Designing a minibinder for a thioredoxin domain-containing protein

The target is a thioredoxin domain-containing protein from Chitinophagaceae: MGCNDHLAKLKTGKEGQVLPRVNLLLMDSTTQINTSNIPIGKPIVIFLFSPYCPYCQAQTREIIDKQAELSEIRFYMVSAFPISTLKEYYKMFNLEKYPNITVAQDKQGFFRTYLNPPGFPYQAIYGRDKKLLYAFLGIVKLDNIKDFISQ

The starting binder is: DINGPLTFPIKHGDYKYGVLAHLFSPNKLLVAFSRLPKDSKDYRKLKYYDVVLPIKKAKTKKEYIKQVKKLAKKAVEIIEKIEQ

Predicted structure:
């Protein structure tokens, strides 16, 4: 279907590897979680973003506007930007109301080093077994995310 | 990389802008903007703009960043005139 469905798929060198163990700071500024504690059984999307990036903002809007189609996907929106700036973004999109969306600070920039993204937005899609399936640079249409996860 | 994408805020008048800038070609800079009233916390009031501007080859990363930020500020002035 249509030429507008082009995917900016990237080779990461990490395909098939399990989601790495990373400590993340949540938007209350006090709670830390480790990605090793994320349960198996649902797909995981690691969405690397900048709070200033217009394309990240557009992708976020699409995700929240179509939540009914995405409720079985665990979204982890991760950034190394200052926590105060991330909290502004979190509040602007009212992201706390979506139980399948976690916004977190990766202060040490682990995912930037591990995945080496060339820019934002960047999405690493992990399967139900927590193994990396695909990574994309740029806005990913929701139909494409669903297709990759459905296998 | 000297010429990688840059992301940063710009404040101008009653608006705040989110910026992503990257080279479209060796001499053209693509600058994507989001625009929001400074007192708004409502994402539905975001407006988006893309502007392509000529850019000169930079010898250093500092020169590249300085040039990009200058061009982005120029583009914000253009956007504000359109919105009048």
């Amino acid at each position: 279907m249509g030429c507008n469905d082009h995917l900016a798929k990237l080779k990461t060198g990490k395909e098939g590897q399990v989601l790495p163990r990373v400590n993340l700071l949540l938007m209350d500024s006090t709670t830390q979680i480790n990605t090793s504690n994320i349960p198996i059984g649902k797909p995981i999307v690691i969405f690397l973003f900048s709070p200033y990036c217009p394309y990240c903002q557009a992708q976020t809007r699409e995700i929240i506007d179509k939540q009914a189609e995405l409720s079985e996907i665990r979204f982890y929106m991760v950034s190394a930007f200052p926590i105060s700036t991330l909290k502004e973004y979190y509040k602007m999109f009212n992201l706390e109301k979506y139980p399948n969306i976690t916004v977190a600070q990766d202060k040490q920039g682990f995912f930037r080093t591990y995945l080496n993204p060339p820019g934002f937005p960047y999405q690493a899609i992990y399967g139900r077994d927590k193994k990396l399936l695909y990574a994309f640079l740029g806005i990913v249409k929701l139909d494409n995310i669903k297709d990759f996860i459905s296998q | 990389d000297i010429n990688g994408p840059l992301t940063f805020p710009i404040k101008h008048g009653d608006y705040k802008y989110g910026v992503l800038a990257h080279l479209f070609s060796p001499n053209k800079l693509l600058v994507a903007f989001s625009r929001l009233p400074k007192d708004s916390k409502d994402y539905r009031k975001l407006k988006y703009y893309d502007v392509v501007l000529p850019i000169k080859k930079a010898k250093t990363k500092k020169e590249y960043i300085k040039q990009v930020k200058k061009l982005a500020k120029k583009a914000v002035e253009i956007i504000e005139k359109i919105e009048q």

All structures and binding effects here are computed predictions, not measurements.

Problem. The first round makes the mutation D42E in a binder loop, where Asp42 only grazes the target's Met92. Should it be avoided?

Solution. Yes, predicted binding drops sharply. Glu42 finds no lasting partner, and although other contacts form, the binder's Tyr43 loses target Met92 and its Tyr48 loses target Gln57. The longer side chain may shift the loop.

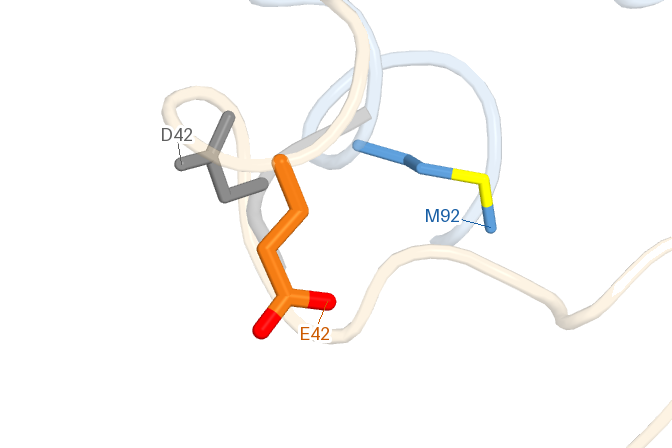
D42E near target Met92, with the old side chain gray, the new one orange and target residues blue. Only one of the repeated predictions is pictured each time, with dashes for its possible hydrogen bonds; the discussion ignores those that don't recur across predictions.

Problem. G18F alters the binder's second strand, where Gly18 lightly touches target Tyr52 and Pro54. Does it affect binding?

Solution. It seems to: predicted binding weakens greatly. The variant cannot be placed reliably on the target, perhaps because a ring has no room here.

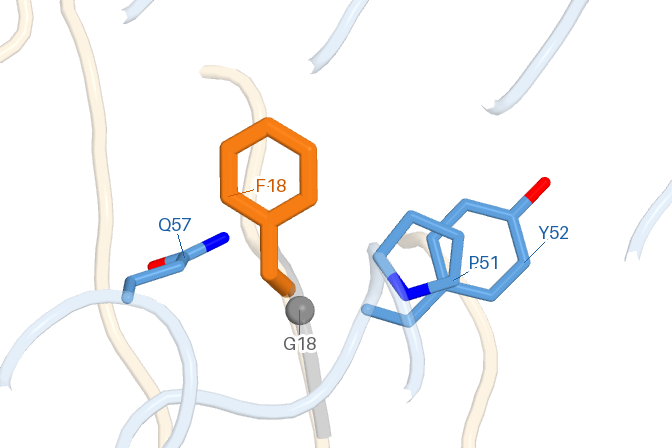
G18F with target Pro51, Tyr52 and Gln57.

Problem. Lys41, in a binder loop, skims target Lys91 and Met92. Is K41R a tighter or looser binder than the incumbent, the best design so far?

Solution. Tighter, by prediction, and it becomes the incumbent. Arg41 keeps the same charge and faint contacts, which leave the gain unexplained.

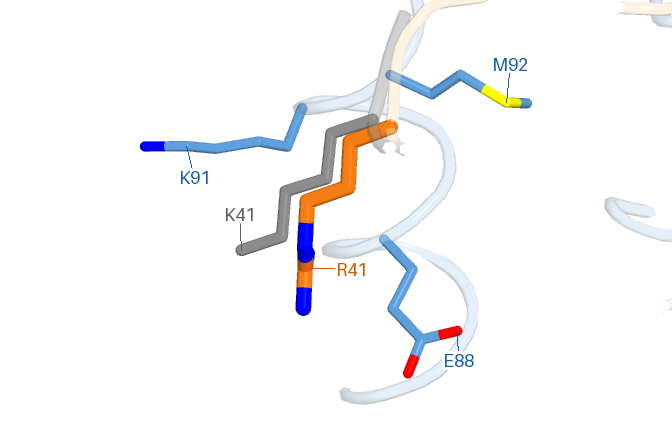
K41R with target Glu88, Lys91 and Met92.

Problem. On the binder's fourth strand, Tyr48 rests against target Pro54 and Gln57. Y48F: keep, cut or indifferent?

Solution. Keep; predicted binding improves, making this the incumbent. Phe48 holds both contacts and adds target Ala58 and Arg61. The binder's Leu46 trades target Met92 for Phe93, and its Tyr43 hydrogen-bonds to target Asp65. Without the hydroxyl, the ring probably settles more closely against the target helix.

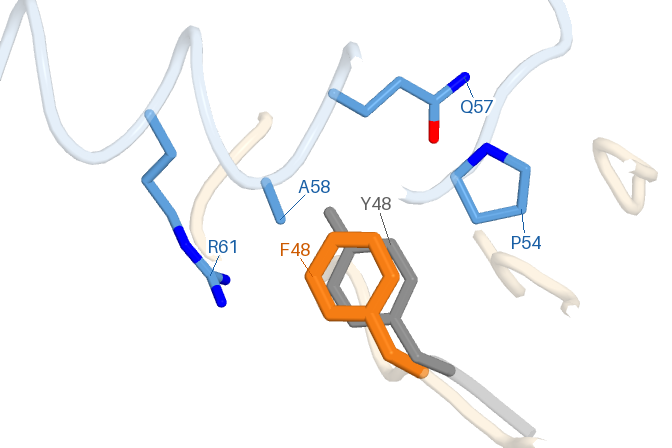
Y48F with target Pro54, Gln57, Ala58 and Arg61.

Problem. Leu30, on the binder's third strand, just reaches target Tyr55. Should L30V be avoided?

Solution. Not necessarily; it is predicted to be neutral, and the incumbent stays. Val30 touches that tyrosine just as lightly, so the extra length of leucine seems dispensable.

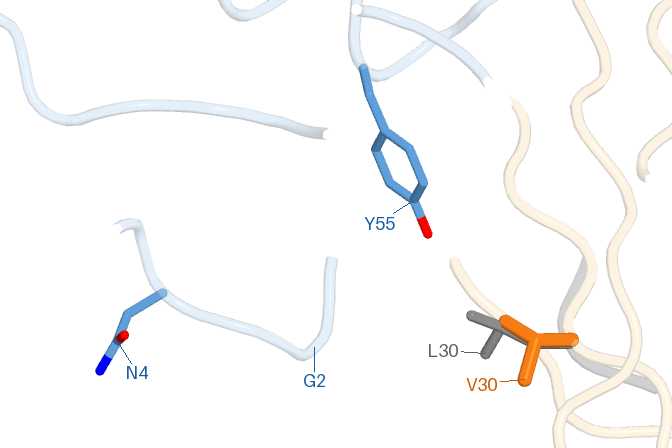
L30V with target Gly2, Asn4 and Tyr55.

Problem. Phe33, on the same binder strand, brushes target Pro54. Does F33L affect binding?

Solution. It doesn't appear to in the prediction, so it is not adopted. Leu33 keeps the marginal contact, suggesting that the interface needs no ring here.

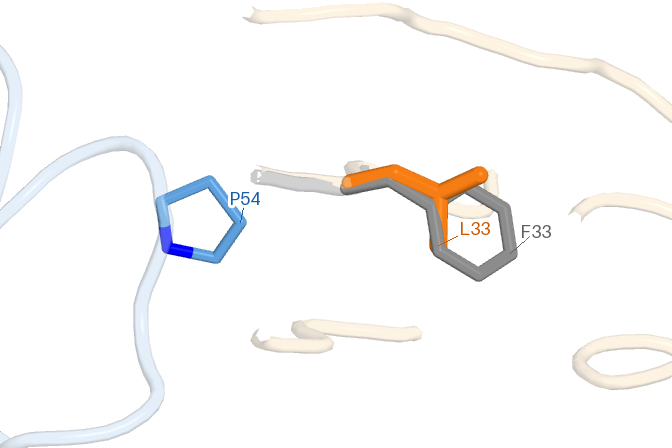
F33L with target Pro54.

Problem. Leu20, on the binder's second strand, lies against target Cys53 and Tyr55. Is the L20K variant tighter or looser than the incumbent?

Solution. Much looser, the model predicts. No dependable binding pose emerges, probably because burying a charge against this largely nonpolar patch is costly.

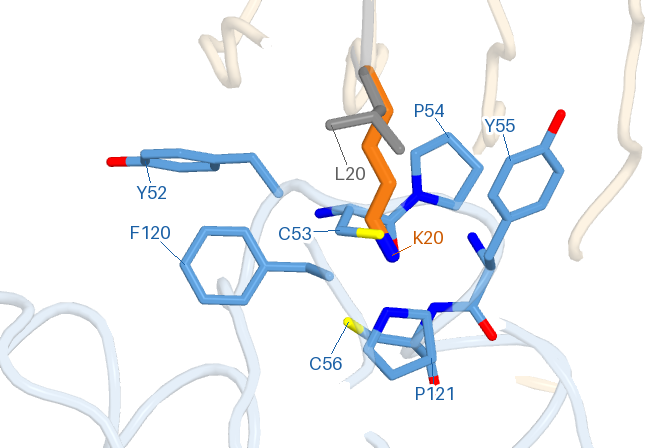
L20K laid onto the earlier design's pose, with target Tyr52 through Cys56, Phe120 and Pro121.

Problem. This round pairs F8M with V19N. The binder's Phe8, on the first strand, grazes target Tyr52, while its Val19, on the second, makes a backbone-to-backbone hydrogen bond with that residue. Keep, cut or indifferent?

Solution. Cut; predicted binding is far worse. Met8 still grazes target Tyr52, but Asn19 lacks the backbone bond and only skims target Tyr52 to Pro54. The binder's Thr7 and Ala32 also lose packing. Asparagine suits strands less well than valine, which may matter, but neither mutation is tested alone.

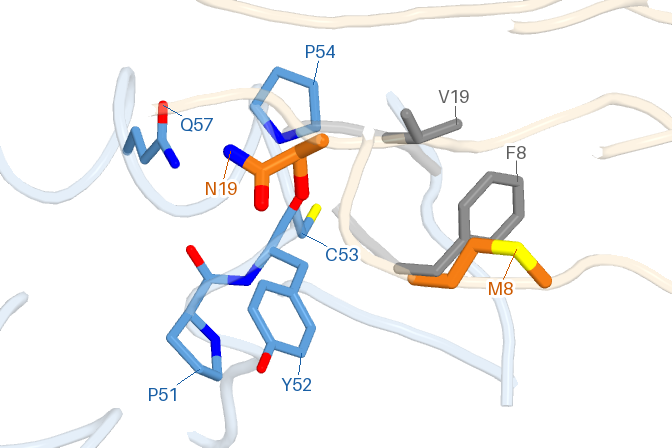
V19N and F8M with target Pro51 through Pro54 and Gln57.

Problem. Phe24, on the binder's second strand, has no persistent contact with the target. Should F24H be avoided?

Solution. Not necessarily; predicted binding is about level, and the incumbent stands. His24 also stays clear of the target, which likely explains the tolerance.

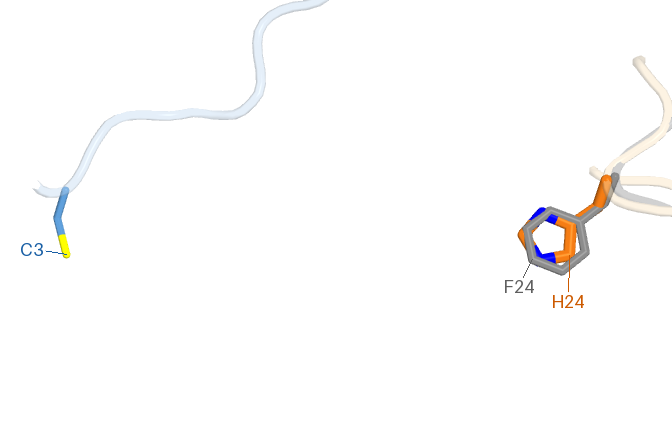
F24H with target Cys3.

Problem. A32L and F33H come together on the binder's third strand. Ala32 sits against target Pro54 and Tyr55, and Phe33 brushes that proline. Does the pair affect binding?

Solution. It seems to: computed binding weakens severely. Both positions keep their contacts, but the binder's Thr7 loses target Phe81 and Phe120. Bulk at 32 could shift the sheet, or polarity at 33 could unsettle it; this round cannot separate the two.

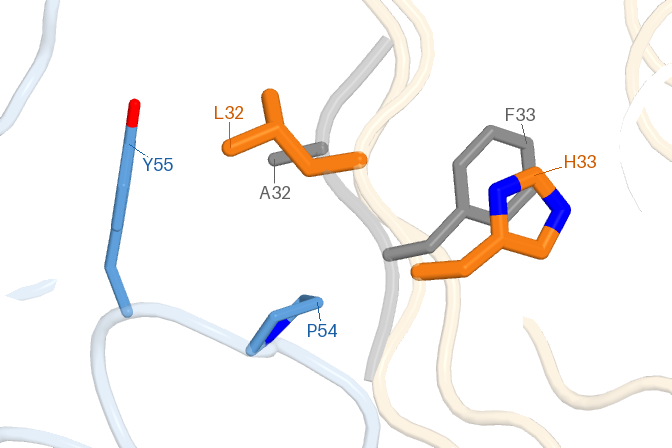
A32L and F33H with target Pro54 and Tyr55.

Problem. Leu46, in a binder loop, nestles against target Gln57 and Phe93. Is L46A tighter or looser than the incumbent?

Solution. Predicted to be far looser. Ala46 only grazes target Arg61, and a new salt bridge from binder Arg44 to target Asp65 does not compensate. Alanine is probably too short to fill the space between the target helices.

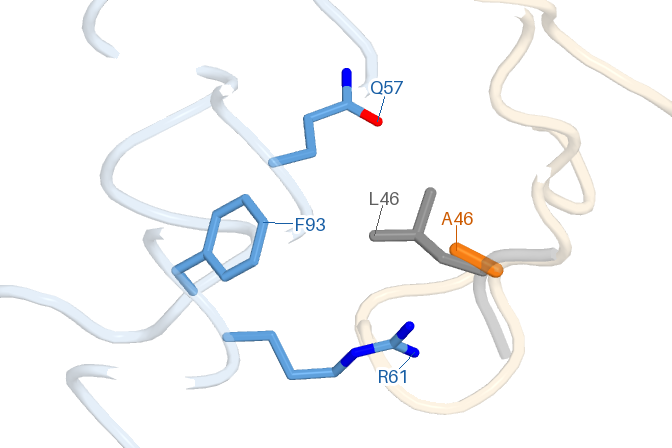
L46A with target Gln57, Arg61 and Phe93.

Problem. L46D replaces that same binder leucine beside target Gln57 and Phe93. Keep, cut or indifferent?

Solution. Cut; expected binding falls steeply. The model settles on no convincing arrangement. Together with the alanine result, this suggests that the site needs nonpolar bulk.

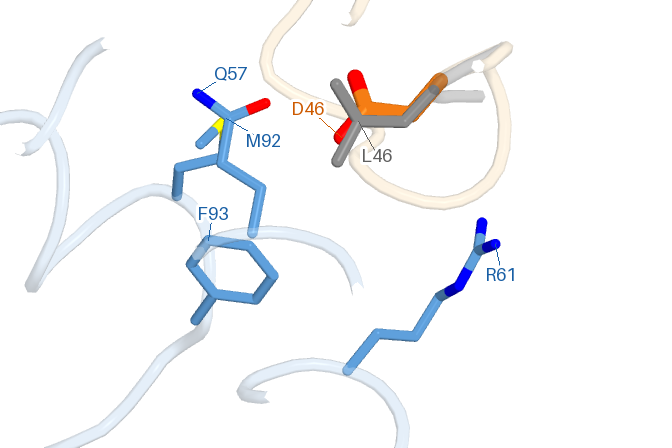
L46D laid onto the earlier design's pose, with target Gln57, Arg61, Met92 and Phe93.

Problem. Asp50, on the binder's fourth strand, makes glancing contact with target Tyr55. Should D50V be avoided?

Solution. Not necessarily; the prediction is neutral, leaving the incumbent in place. Val50 has no regular partner, and binder Thr7 loses target Phe81, so neither lost contact seems essential.

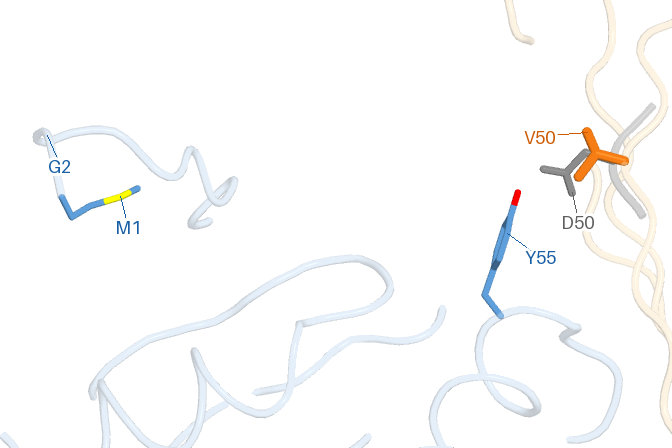
D50V with target Met1, Gly2 and Tyr55.

Problem. Ser34, on the binder's third strand, lies against target Pro54 and hydrogen-bonds to target Gln57. Does S34H affect binding?

Solution. It seems to: modelled binding is much weaker. No trustworthy pose is found. Histidine can form hydrogen bonds, but its ring is likely too large for this spot.

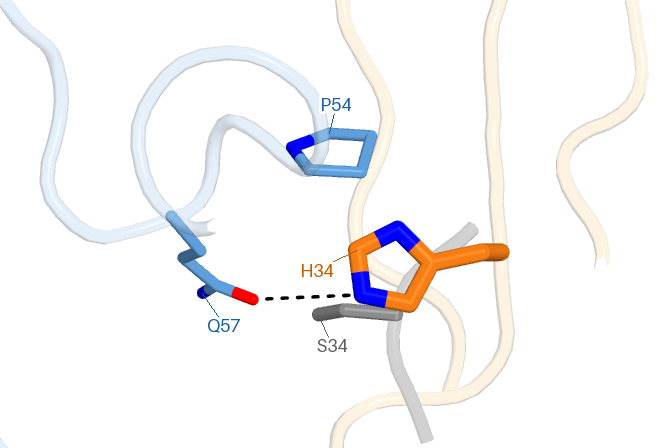
S34H with target Pro54 and Gln57.

Problem. Pro5, in a loop near the binder's N-terminus, skims target Pro118 and Gly119. Is P5K tighter or looser than the incumbent?

Solution. Considerably looser, as predicted by the model. Lys5 makes no lasting contact. The binder's Arg41 gains packing with target Lys91, but its Thr7 loses target Phe81 and both its packing and hydrogen bond with target Ser50. Proline's rigidity may hold the first strand in position.

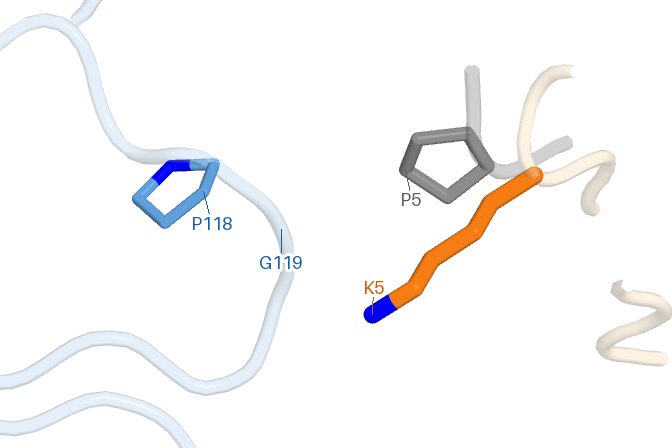
P5K with target Pro118 and Gly119.

Problem. This round combines L20Y and I82K. The binder's Leu20 lies against target Cys53 and Tyr55, while Ile82, in its helix, is out of regular contact. Keep, cut or indifferent?

Solution. Keep; predicted binding improves, and both mutations enter the incumbent. Tyr20 retains leucine's contacts, adds target Pro54 and Phe120, and hydrogen-bonds to the latter's backbone. Lys82 stays off the interface, while binder Thr7 loses target Phe81 and binder Ala32 loses target Pro54. An uncharged ring with a polar tip plausibly suits this patch, though neither mutation's share is isolated.

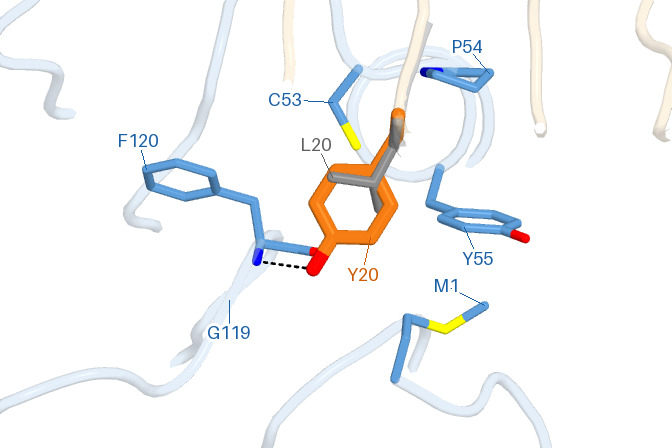
L20Y with target Met1, Cys53, Pro54, Tyr55, Gly119 and Phe120.

Problem. S34L removes the binder serine that touches target Pro54 and hydrogen-bonds to target Gln57. Should it be avoided?

Solution. Yes, predicted binding drops heavily. As with histidine, the binding pose becomes uncertain. Leucine lacks the hydroxyl, and both replacements are larger than serine, which points to a cramped site.

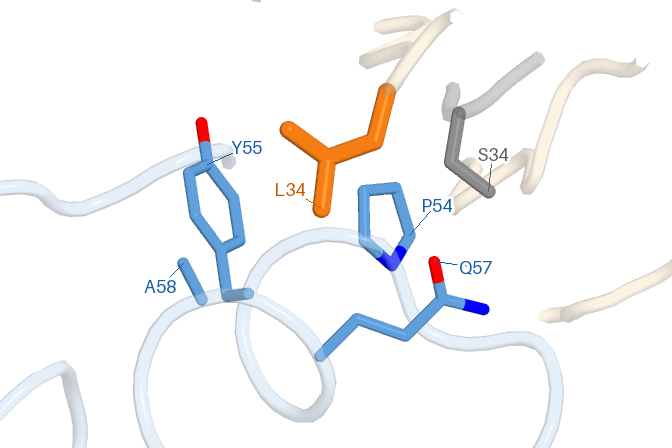
S34L with target Pro54, Tyr55, Gln57 and Ala58.

The best design carries L20Y, K41R, Y48F and I82K. It has a confidently modelled interface and is predicted to bind far better than the start: DINGPLTFPIKHGDYKYGVYAHLFSPNKLLVAFSRLPKDSRDYRKLKFYDVVLPIKKAKTKKEYIKQVKKLAKKAVEIIEKKEQ

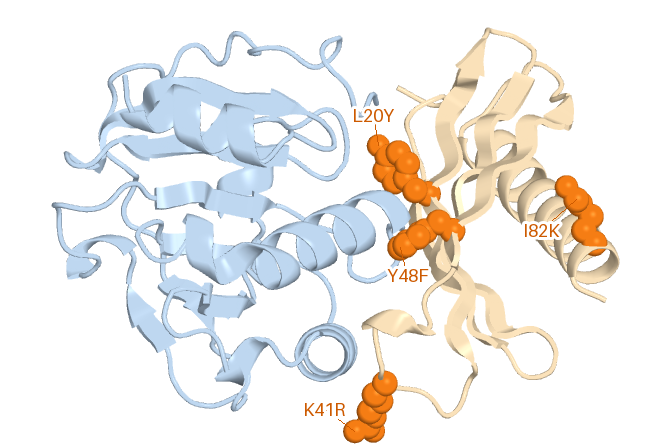
The final complex, with the target pale blue, the binder pale orange and side chains that differ from the start as orange spheres.

The predictions favor a binder whose strands cover the target from Ser50 to Ala58. Binder Thr7 hydrogen-bonds to target Ser50, while binder Pro9 and the Val19 backbone engage target Tyr52. Position 20 suits an uncharged, largely nonpolar side chain, with tyrosine reaching target Phe120, and position 48 prefers phenylalanine to tyrosine. Small residues appear to fit best near target Pro54: glycine at 18, serine at 34 and, less certainly, alanine at 32.

Against the target's helices, the models favor nonpolar bulk at binder position 46. The binder's Tyr43, never varied, spans target Arg61, Ile64, Met92 and Phe93 and hydrogen-bonds to target Asp65. Arginine is preferred to lysine at 41, despite the like charge of nearby target Lys91.

Binder positions 24, 30, 33 and 50 each tolerate a single substitution. The predictions argue against lysine at 20, alanine or aspartate at 46, bulk at 18 or 34, and even the lightly touching loop changes P5K and D42E.